Fitting a nanobody to a helical face of AlkB

How does a protein grip a surface that is both oily and charged? This site on the alpha-ketoglutarate-dependent dioxygenase AlkB from Bacteroidota is mostly helical, with tyrosines, a valine, a proline and an isoleucine lying among acidic and polar side chains. A binder has to cover the nonpolar patches without leaving charged groups stranded from water or a partner. All structures and outcomes here come from computer prediction, not measurement, and real binding may differ.

The target sequence: MSEPSTESPLSAANIHLWKSFYKHEVAVSYLGYFLQLPNLRQGEVQLFGKTYPTPRLEAFFGEAGLSYSYSNQRFNALPWCPILSEIRDAVEQTTQHSFNAVLVNLYRNGADSNGWHADNEAELGEDPVIASLSFGAARKFHLKTNTGNKTVKILLEHGDLLLMGSGVQREWKHCIPKSPKVTTPRINLTFRKIIIK

The starting nanobody (VHH): EVQLVESGGGLVQTGDSLRLSCAASGSISSRSAMAWFRQAPGKQRELVARVDYQDSTNYADFAKVRFTISRDTAKQTVYLQMSSLRPEDTAVYYCAVFQGRYLYWGQGTQVTVSS

The predicted pose of the binder on its target:
């Protein structure tokens, strides 16, 4: 009686994972679309008074008039397109949460990454819920608690949906570490609700 | 109940053109995307082309130059114009509708390209 539940530590933290939320054929068609997006840009972060390129490409979509700030960089929302609306609707139906924006991330290969952080910008409110879809190359996704020594490691694969529910962004940080063996791209869609005053 | 009926397949020679049609009967959302996939013997089913209700298209690399997808939303019909056919295009071609998280499939139509 020592077999752990594959979702026990995740469920206790209000983190939920749907493996192959999109089956292979749907996921491949969406990957192909997003890899051809003309709007993907390498952003910048400012650290210690210096500007560095982000280790990934990004595009931001959402309701008209929305903007989003991250690491002193502002993203103005591009309008929803049919594919993103289809995906948002499916994600909302499954998670029972609503989202008004999505950040599209391209990790070109394993040299691209996202350092330890929480999605806790003021525009997201005090207790944001974040839904994350993955397409393409599998990448490691690590979470750790802010104050404890608890860690969780997930492999996010083609078509997977991850929900970080209430409490997660307050109590945990997460990252996509570099992975030198990965030579093919990953697209991530990070759905969020931006608070409108 | 939605039924997808493909037509236009057949045996052709290298270099020929073919036009595939697929009509959906029954109720599909006017916002559902439609697509063509193909499956050669012993291979996985692969996307050929997809078109959404705003006529935005997405093609597999092998199809970008030689194939054209289009749709007639009023008739609930999707077309695949294939030109410069090659023996490696030999496959069963399936019509599909994107509905929710899933694809719904027709029965398929055989395309055979002889050298």
């Amino acid at each position: 009686m020592s077999e752990p539940s594959t979702e026990s530590p995740l469920s206790a933290a209000n983190i939920h994972l749907w493996k192959s939320f999109y089956k292979h054929e749907v996921a491949v068609s969406y990957l192909g679309y997003f890899l051809q997006l003309p709007n993907l840009r390498q952003g910048e972060v400012q650290l210690f008074g210096k500007t560095y390129p982000t280790p990934r490409l990004e595009a931001f979509f959402g309701e008209a008039g929305l903007s989003y700030s991250y690491s002193n960089q502002r993203f103005n929302a591009l309008p929803w397109c049919p594919i993103l609306s289809e995906i948002r609707d499916a994600v909302e139906q499954t998670t029972q949460h609503s989202f008004n924006a999505v950040l599209v991330n391209l990790y070109r290969n394993g040299a691209d990454s996202n350092g330890w952080h929480a999605d806790n910008e003021a525009e997201l409110g005090e207790d944001p819920v974040i839904a994350s879809l993955s397409f393409g190359a599998a990448r490691k996704f690590h979470l750790k608690t802010n104050t404890g020594n608890k860690t969780v490691k997930i492999l996010l694969e083609h078509g997977d949906l991850l929900l970080m529910g209430s409490g997660v962004q307050r109590e945990w940080k997460h990252c996509i570490p570099k992975s030198p063996k990965v030579t093919t791209p990953r697209i991530n869609l990070t759905f969020r609700k931006i608070i409108i005053k | 109940e939605v039924q997808l009926v493909e037509s236009g397949g057949g045996l052709v020679q290298t270099g020929d053109s073919l036009r595939l049609s697929c009509a959906a009967s029954g109720s599909i959302s006017s916002r559902s995307a439609m697509a063509w996939f193909r499956q050669a013997p012993g291979k996985q089913r692969e996307l050929v082309a997809r078109v959404d209700y705003q006529d935005s298209t997405n093609y597999a690399d092998f199809a970008k130059v030689r194939f054209t997808i289009s749709r007639d939303t009023a008739k609930q019909t999707v077309y695949l114009q294939m030109s410069s056919l090659r023996p490696e295009d030999t496959a069963v071609y399936y019509c599909a509708v994107f509905q929710g998280r899933y694809l719904y499939w027709g029965q398929g139509t055989q395309v055979t390209v002889s050298s």

Residues are numbered sequentially along each chain, not by an antibody scheme. Mutations are always in the binder, and target residues are identified as such. Each candidate is made from and compared with the baseline, the best design so far.

Q: F98, in CDR3, lies against the target's V26, S29 and Y30. What does F98M do?

A: The candidate ranks far lower, with no reliable predicted placement on the target. Methionine is also nonpolar, but a flexible chain probably cannot replace a broad, rigid ring on this patch.

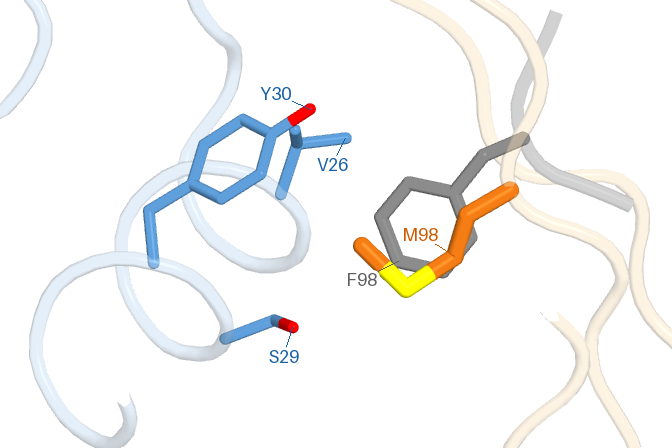
F98M beside the target's V26, S29 and Y30, with the old side chain gray, the new one orange and target residues blue. In every panel, a dashed line is a polar contact in that particular model; some don't hold up in repeat predictions, and the text doesn't count them.

Q: In CDR2, D52 rests on the target's P82, while S56 makes no lasting contact. How does D52G/S56E fare?

A: It ranks higher and becomes the baseline. G52 only grazes the target's E86, and E56 now meets its P82. The binder's R31 gains a salt bridge to the target's D89, though near the like-charged R88, while binder N58 and L103 lose touch with target Y33 and E25, respectively. Removing an acid near E86 may ease repulsion, but the two mutations cannot be judged separately.

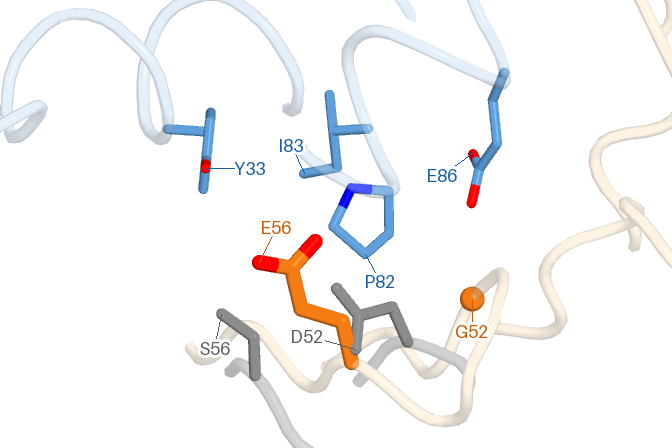
D52G/S56E with the target's Y33, P82, I83 and E86.

Q: R50, in CDR2, touches the target's I83 and forms a salt bridge with its E86. What follows from R50K?

A: The ranking falls far lower, and the complex becomes uncertain. Lysine keeps the charge, so arginine's reach or its flat, hydrogen-bonding tip probably matters too.

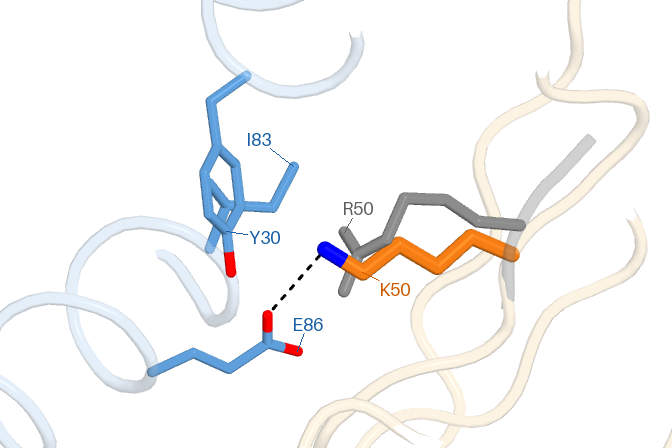
R50K with the target's Y30, I83 and E86.

Q: R31, in CDR1, pairs with the target's D89. Y53, in CDR2, covers target P82, S85 and E86, and its backbone hydrogen-bonds to E86. What about R31Q/Y53P?

A: This pair ranks far lower. Q31 has no stable partner and P53 merely brushes the target's E86, and new contacts with target Y33 and Q36 do not compensate. Glutamine lacks a charge and proline lacks a backbone NH, so either loss could be responsible.

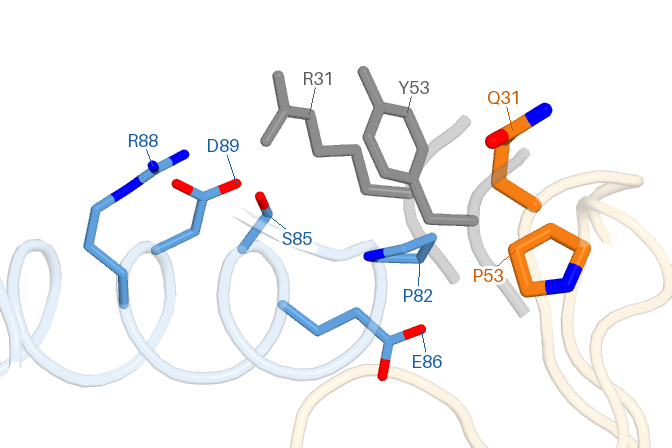
R31Q/Y53P with the target's P82, S85, E86, R88 and D89.

Q: Y102, in CDR3, makes only glancing contact with the target's M1 and S2. Where does Y102R rank?

A: Far lower, with no dependable binding arrangement predicted. Such light contacts do not explain the drop, though the tyrosine may support the loop's shape.

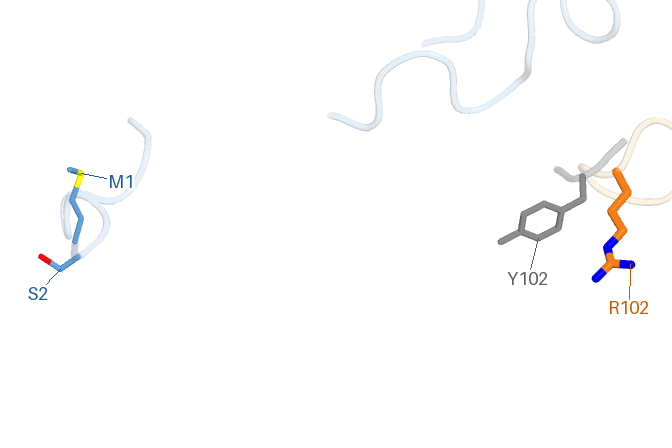
Y102R near the target's M1 and S2.

Q: Y53 spans the target's P82, S85 and E86, and E56 also touches P82. How does Y53M/E56Y compare?

A: It ranks lower. M53 keeps the target's S85 and E86, including the backbone hydrogen bond, but lets go of P82, while Y56 reaches target Y33 and P82. Binder R31 and R50 lose packing against target D89 and I83, respectively. Methionine seems a partial substitute for the ring, although either mutation could cause the decline.

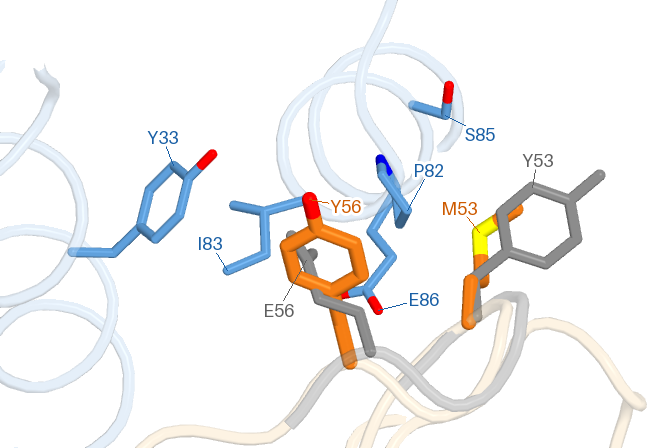
Y53M/E56Y with the target's Y33, P82, I83, S85 and E86.

Q: A33, in CDR1, just reaches the target's E86, which Y53 contacts along with P82 and S85. What comes of A33R/Y53K?

A: The candidate ranks far lower and has no trustworthy placement. Positive charges might seem suited to a glutamate, but arginine may crowd the space alanine occupies, or lysine may replace the ring poorly.

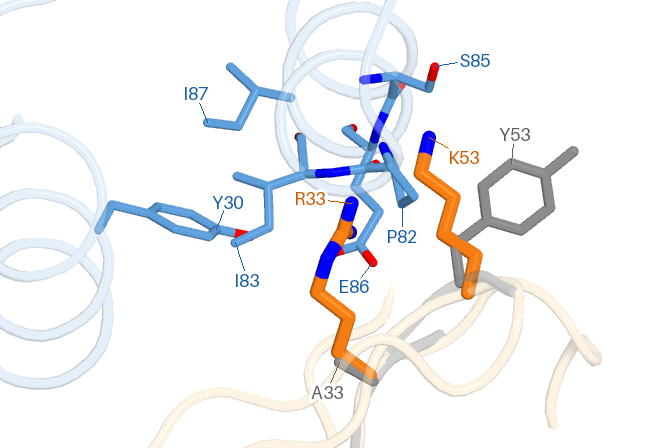
A33R/Y53K laid onto the baseline's pose, with the target's Y30, P82, I83, S85, E86 and I87.

Q: With Y53 still lying across the target's P82, S85 and E86, what does Y53V do by itself?

A: It ranks far lower, and the prediction no longer settles on a complex. Valine is short and branches next to the backbone, so it probably cannot cover the same stretch of helix.

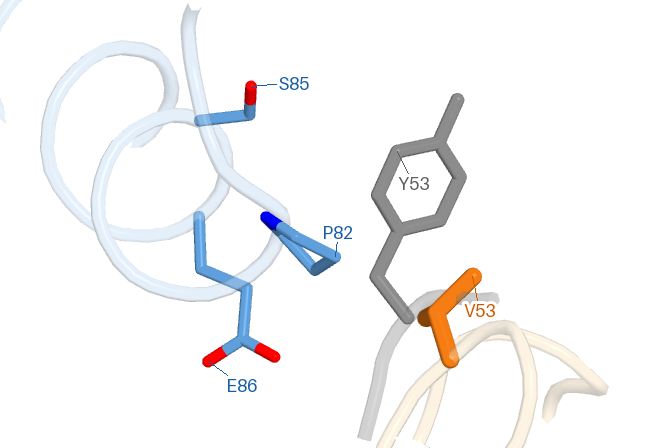
Y53V with the target's P82, S85 and E86.

Q: E56 touches the target's P82. R101, in CDR3, lies against target S2, F21 and Y22, hydrogen-bonding to S2 and the backbone of F21. How does E56S/R101L turn out?

A: A far lower ranking results, without a credible docked structure. Serine may lose the contact at position 56, and leucine cannot make arginine's side-chain hydrogen bonds, but this candidate does not show which matters.

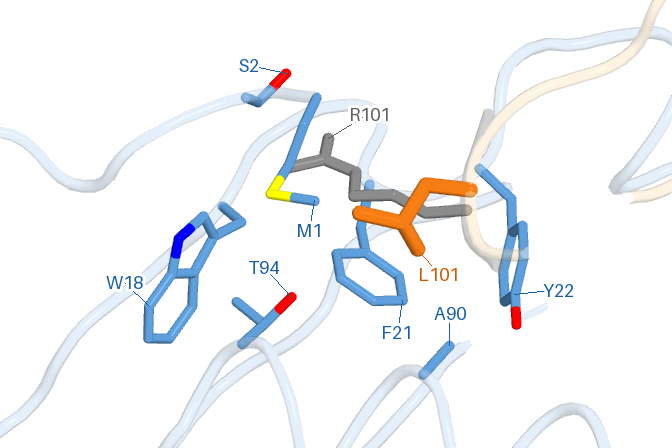
The R101L mutation with the target's M1, S2, W18, F21, Y22, A90 and T94.

Q: R101 reaches the target's S2, F21 and Y22, and L103, also in CDR3, touches its V26. What happens with R101A/L103I?

A: This candidate ranks higher and is the new baseline. A101 sits against the target's A90, its backbone hydrogen-bonding to Q93, while I103 keeps target V26. The binder's framework Q44 gains a hydrogen bond to target H24, though binder R31 and Y53 lose some packing.

Arginine's hydrogen bonds are evidently dispensable. Alanine may let the loop settle against the helix, but isoleucine could also contribute.

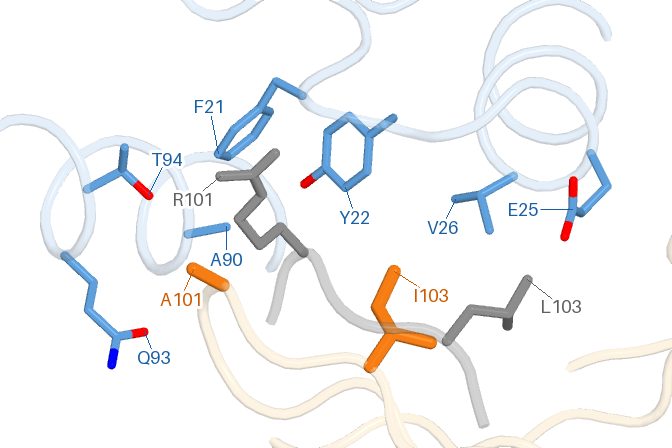
R101A/L103I with the target's F21, Y22, E25, V26, A90, Q93 and T94.

Q: G52 has only a faint contact with the target's E86. What is the effect of G52S?

A: The design ranks higher, and S52 is carried forward. Serine touches the target's P82, binder R50 now lies against and hydrogen-bonds to target Y30, and binder N58 regains target Y33. E56 gives up a hydrogen bond to the backbone of the target's I83. Serine plausibly fills a small space and steadies CDR2 without restoring aspartate's charge.

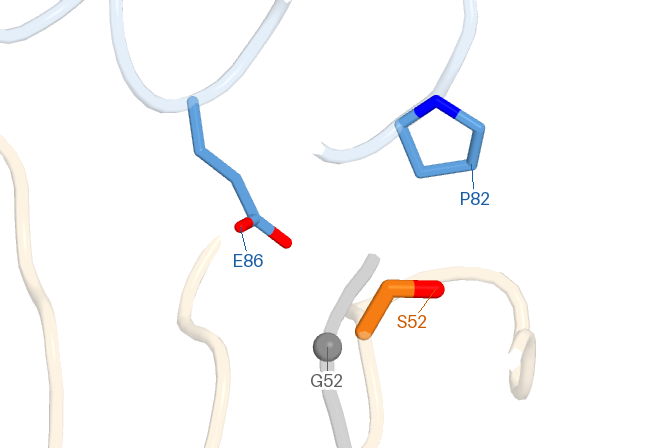
G52S with the target's P82 and E86.

Q: Q54, in CDR2, also rests against the target's P82. How does Q54A fare?

A: It ranks about level, so the baseline keeps Q54. Alanine still touches the target's P82, although the binder's S52 no longer does. The glutamine amide appears to add little.

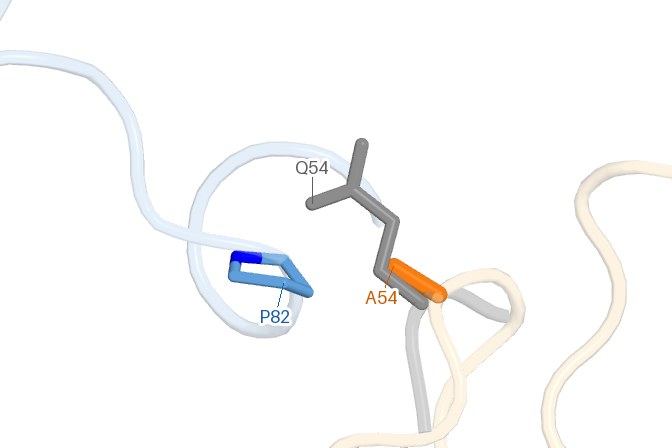
Q54A beside the target's P82.

Q: R31 forms a salt bridge with the target's D89, close to its R88, and Y102 now lies against target Q93. What about R31A/Y102R?

A: The pair ranks far lower, with its position on the target unresolved. Alanine cannot make the salt bridge, but Y102R alone caused a similar fall earlier, so the value of R31 remains uncertain.

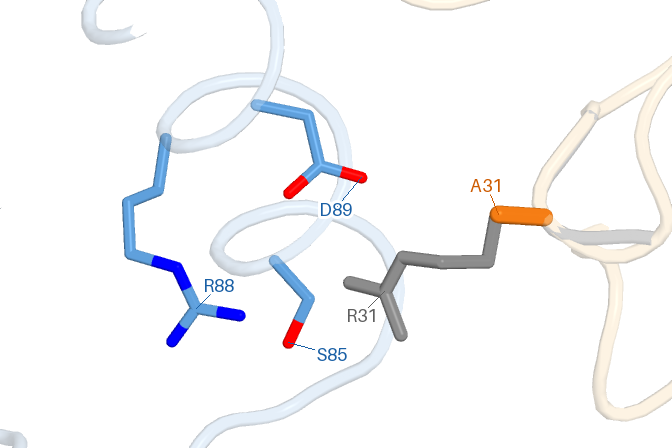
The R31A mutation laid onto the baseline's pose, with the target's S85, R88 and D89.

Q: A101 touches the target's M1 and A90, and its backbone hydrogen-bonds to Q93. Where does A101L land?

A: It ranks far lower, and no convincing complex emerges. Leucine may be too bulky to sit where alanine does, while lacking the polar tip that let arginine reach other partners.

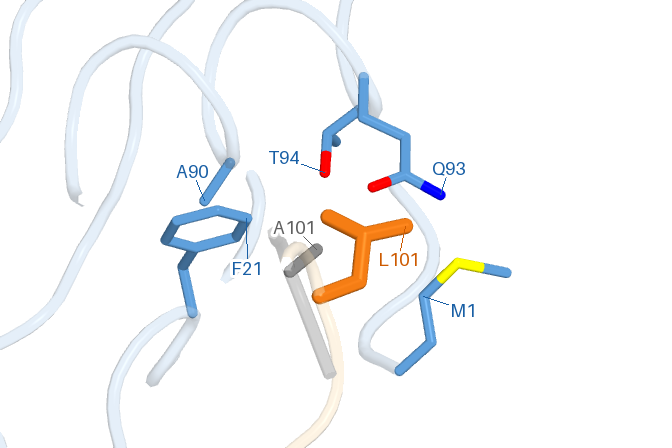
A101L with the target's M1, F21, A90, Q93 and T94.

Q: N58, in CDR2, contacts the target's Y33, while A101 sits by its M1, A90 and Q93. What does N58V/A101M bring?

A: The ranking is far lower and the docking unreliable. Methionine could pose the same problem as leucine at position 101, though valine at 58 may share the responsibility.

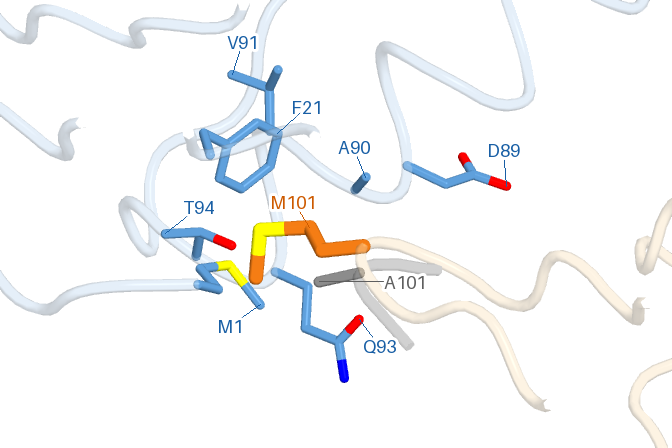
The A101M mutation laid onto the baseline's pose, with the target's M1, F21, D89, A90, V91, Q93 and T94.

Q: In this baseline, Y53 covers the target's P82, S85 and E86. How does Y53I compare?

A: Far lower is where it ranks, with no clear placement. Like valine, isoleucine branches beside the backbone, which suggests that shape counts for more here than nonpolar character alone.

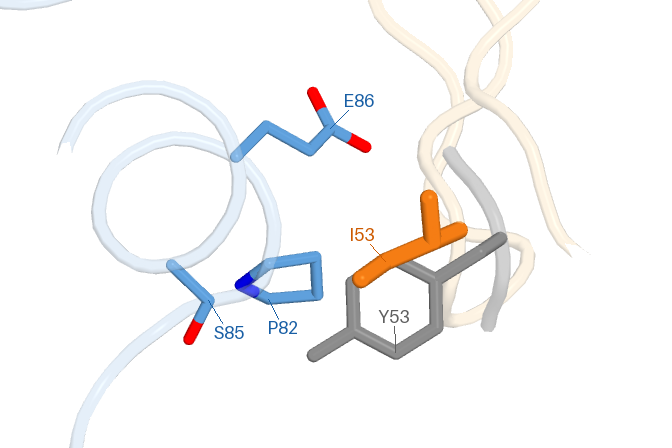
Y53I laid onto the baseline's pose, with the target's P82, S85 and E86.

Q: G100, in CDR3, skims the target's A90 and Q93. What follows from G100D?

A: It ranks far lower, and the predicted complex is doubtful. The slight contacts offer little explanation. The loop may need glycine's flexibility, or an acid may sit badly near a helix that carries the target's E86 and D89.

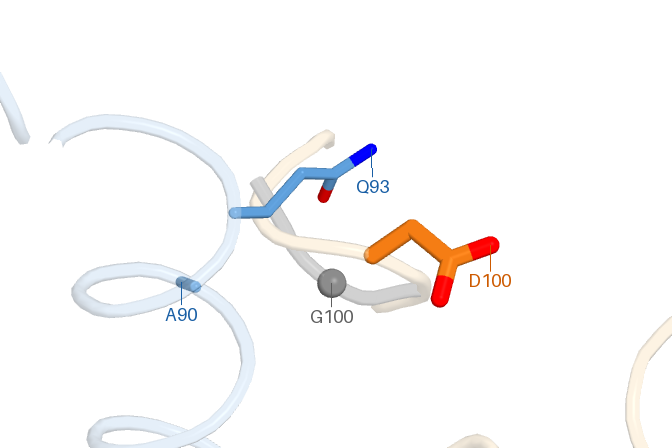
G100D laid onto the baseline's pose, with the target's A90 and Q93.

Q: R31 pairs with the target's D89, and R50 lies against and hydrogen-bonds to its Y30. How does R31H/R50F do?

A: This candidate ranks far lower and lacks a well-defined fit. Histidine is shorter than arginine and mostly uncharged, and phenylalanine cannot donate the hydrogen bond. Either change could account for the result.

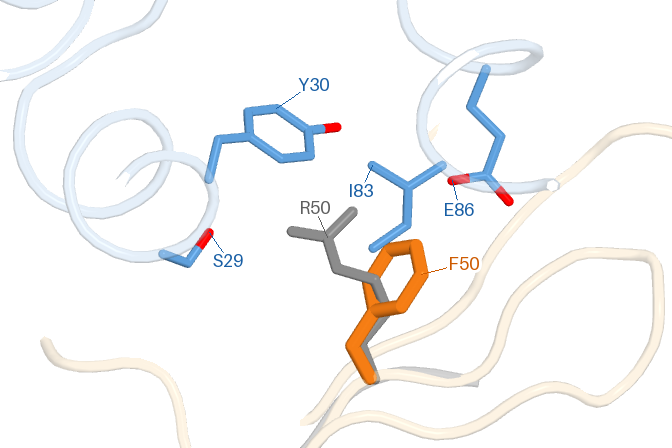
The R50F mutation laid onto the baseline's pose, with the target's S29, Y30, I83 and E86.

The best design overall comes from the G52S candidate and differs from the start by D52S/S56E/R101A/L103I. It ranks far higher than the starting nanobody, and its interface is predicted with confidence.

The final sequence: EVQLVESGGGLVQTGDSLRLSCAASGSISSRSAMAWFRQAPGKQRELVARVSYQDETNYADFAKVRFTISRDTAKQTVYLQMSSLRPEDTAVYYCAVFQGAYIYWGQGTQVTVSS

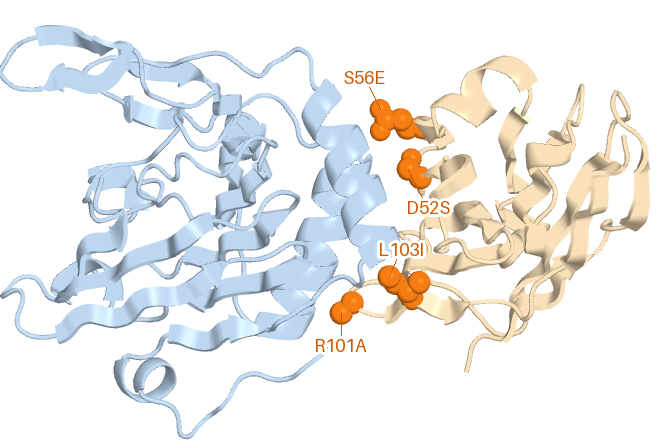
The final complex, with the target pale blue, the binder pale orange and side chains that differ from the start as orange spheres.

What does this target want from a binder? Along the helix bearing the target's V26 and Y30, the predictions favor an aromatic ring at binder position 98 and arginine at 50, with isoleucine at 103 also meeting V26. Framework residues extend this contact, with F37 and W105 on the target's E25, L47 on its S29 and Q44 hydrogen-bonded to its H24.

Around the target's P82, S85 and E86, they favor tyrosine at binder position 53 and a small, neutral serine at 52, while position 54 accepts glutamine or alanine. E56 on the target's P82 and R31 paired with its D89 belong to the favored design, though neither is tested alone. Beside the target's A90 and Q93, the preferred CDR3 has glycine at 100, alanine at 101 and tyrosine at 102.

The predictions argue against methionine at binder position 98, lysine at 50, valine or isoleucine at 53, aspartate at 100, leucine at 101 and arginine at 102. On this surface, keeping a residue's charge or oiliness appears insufficient unless its shape fits too.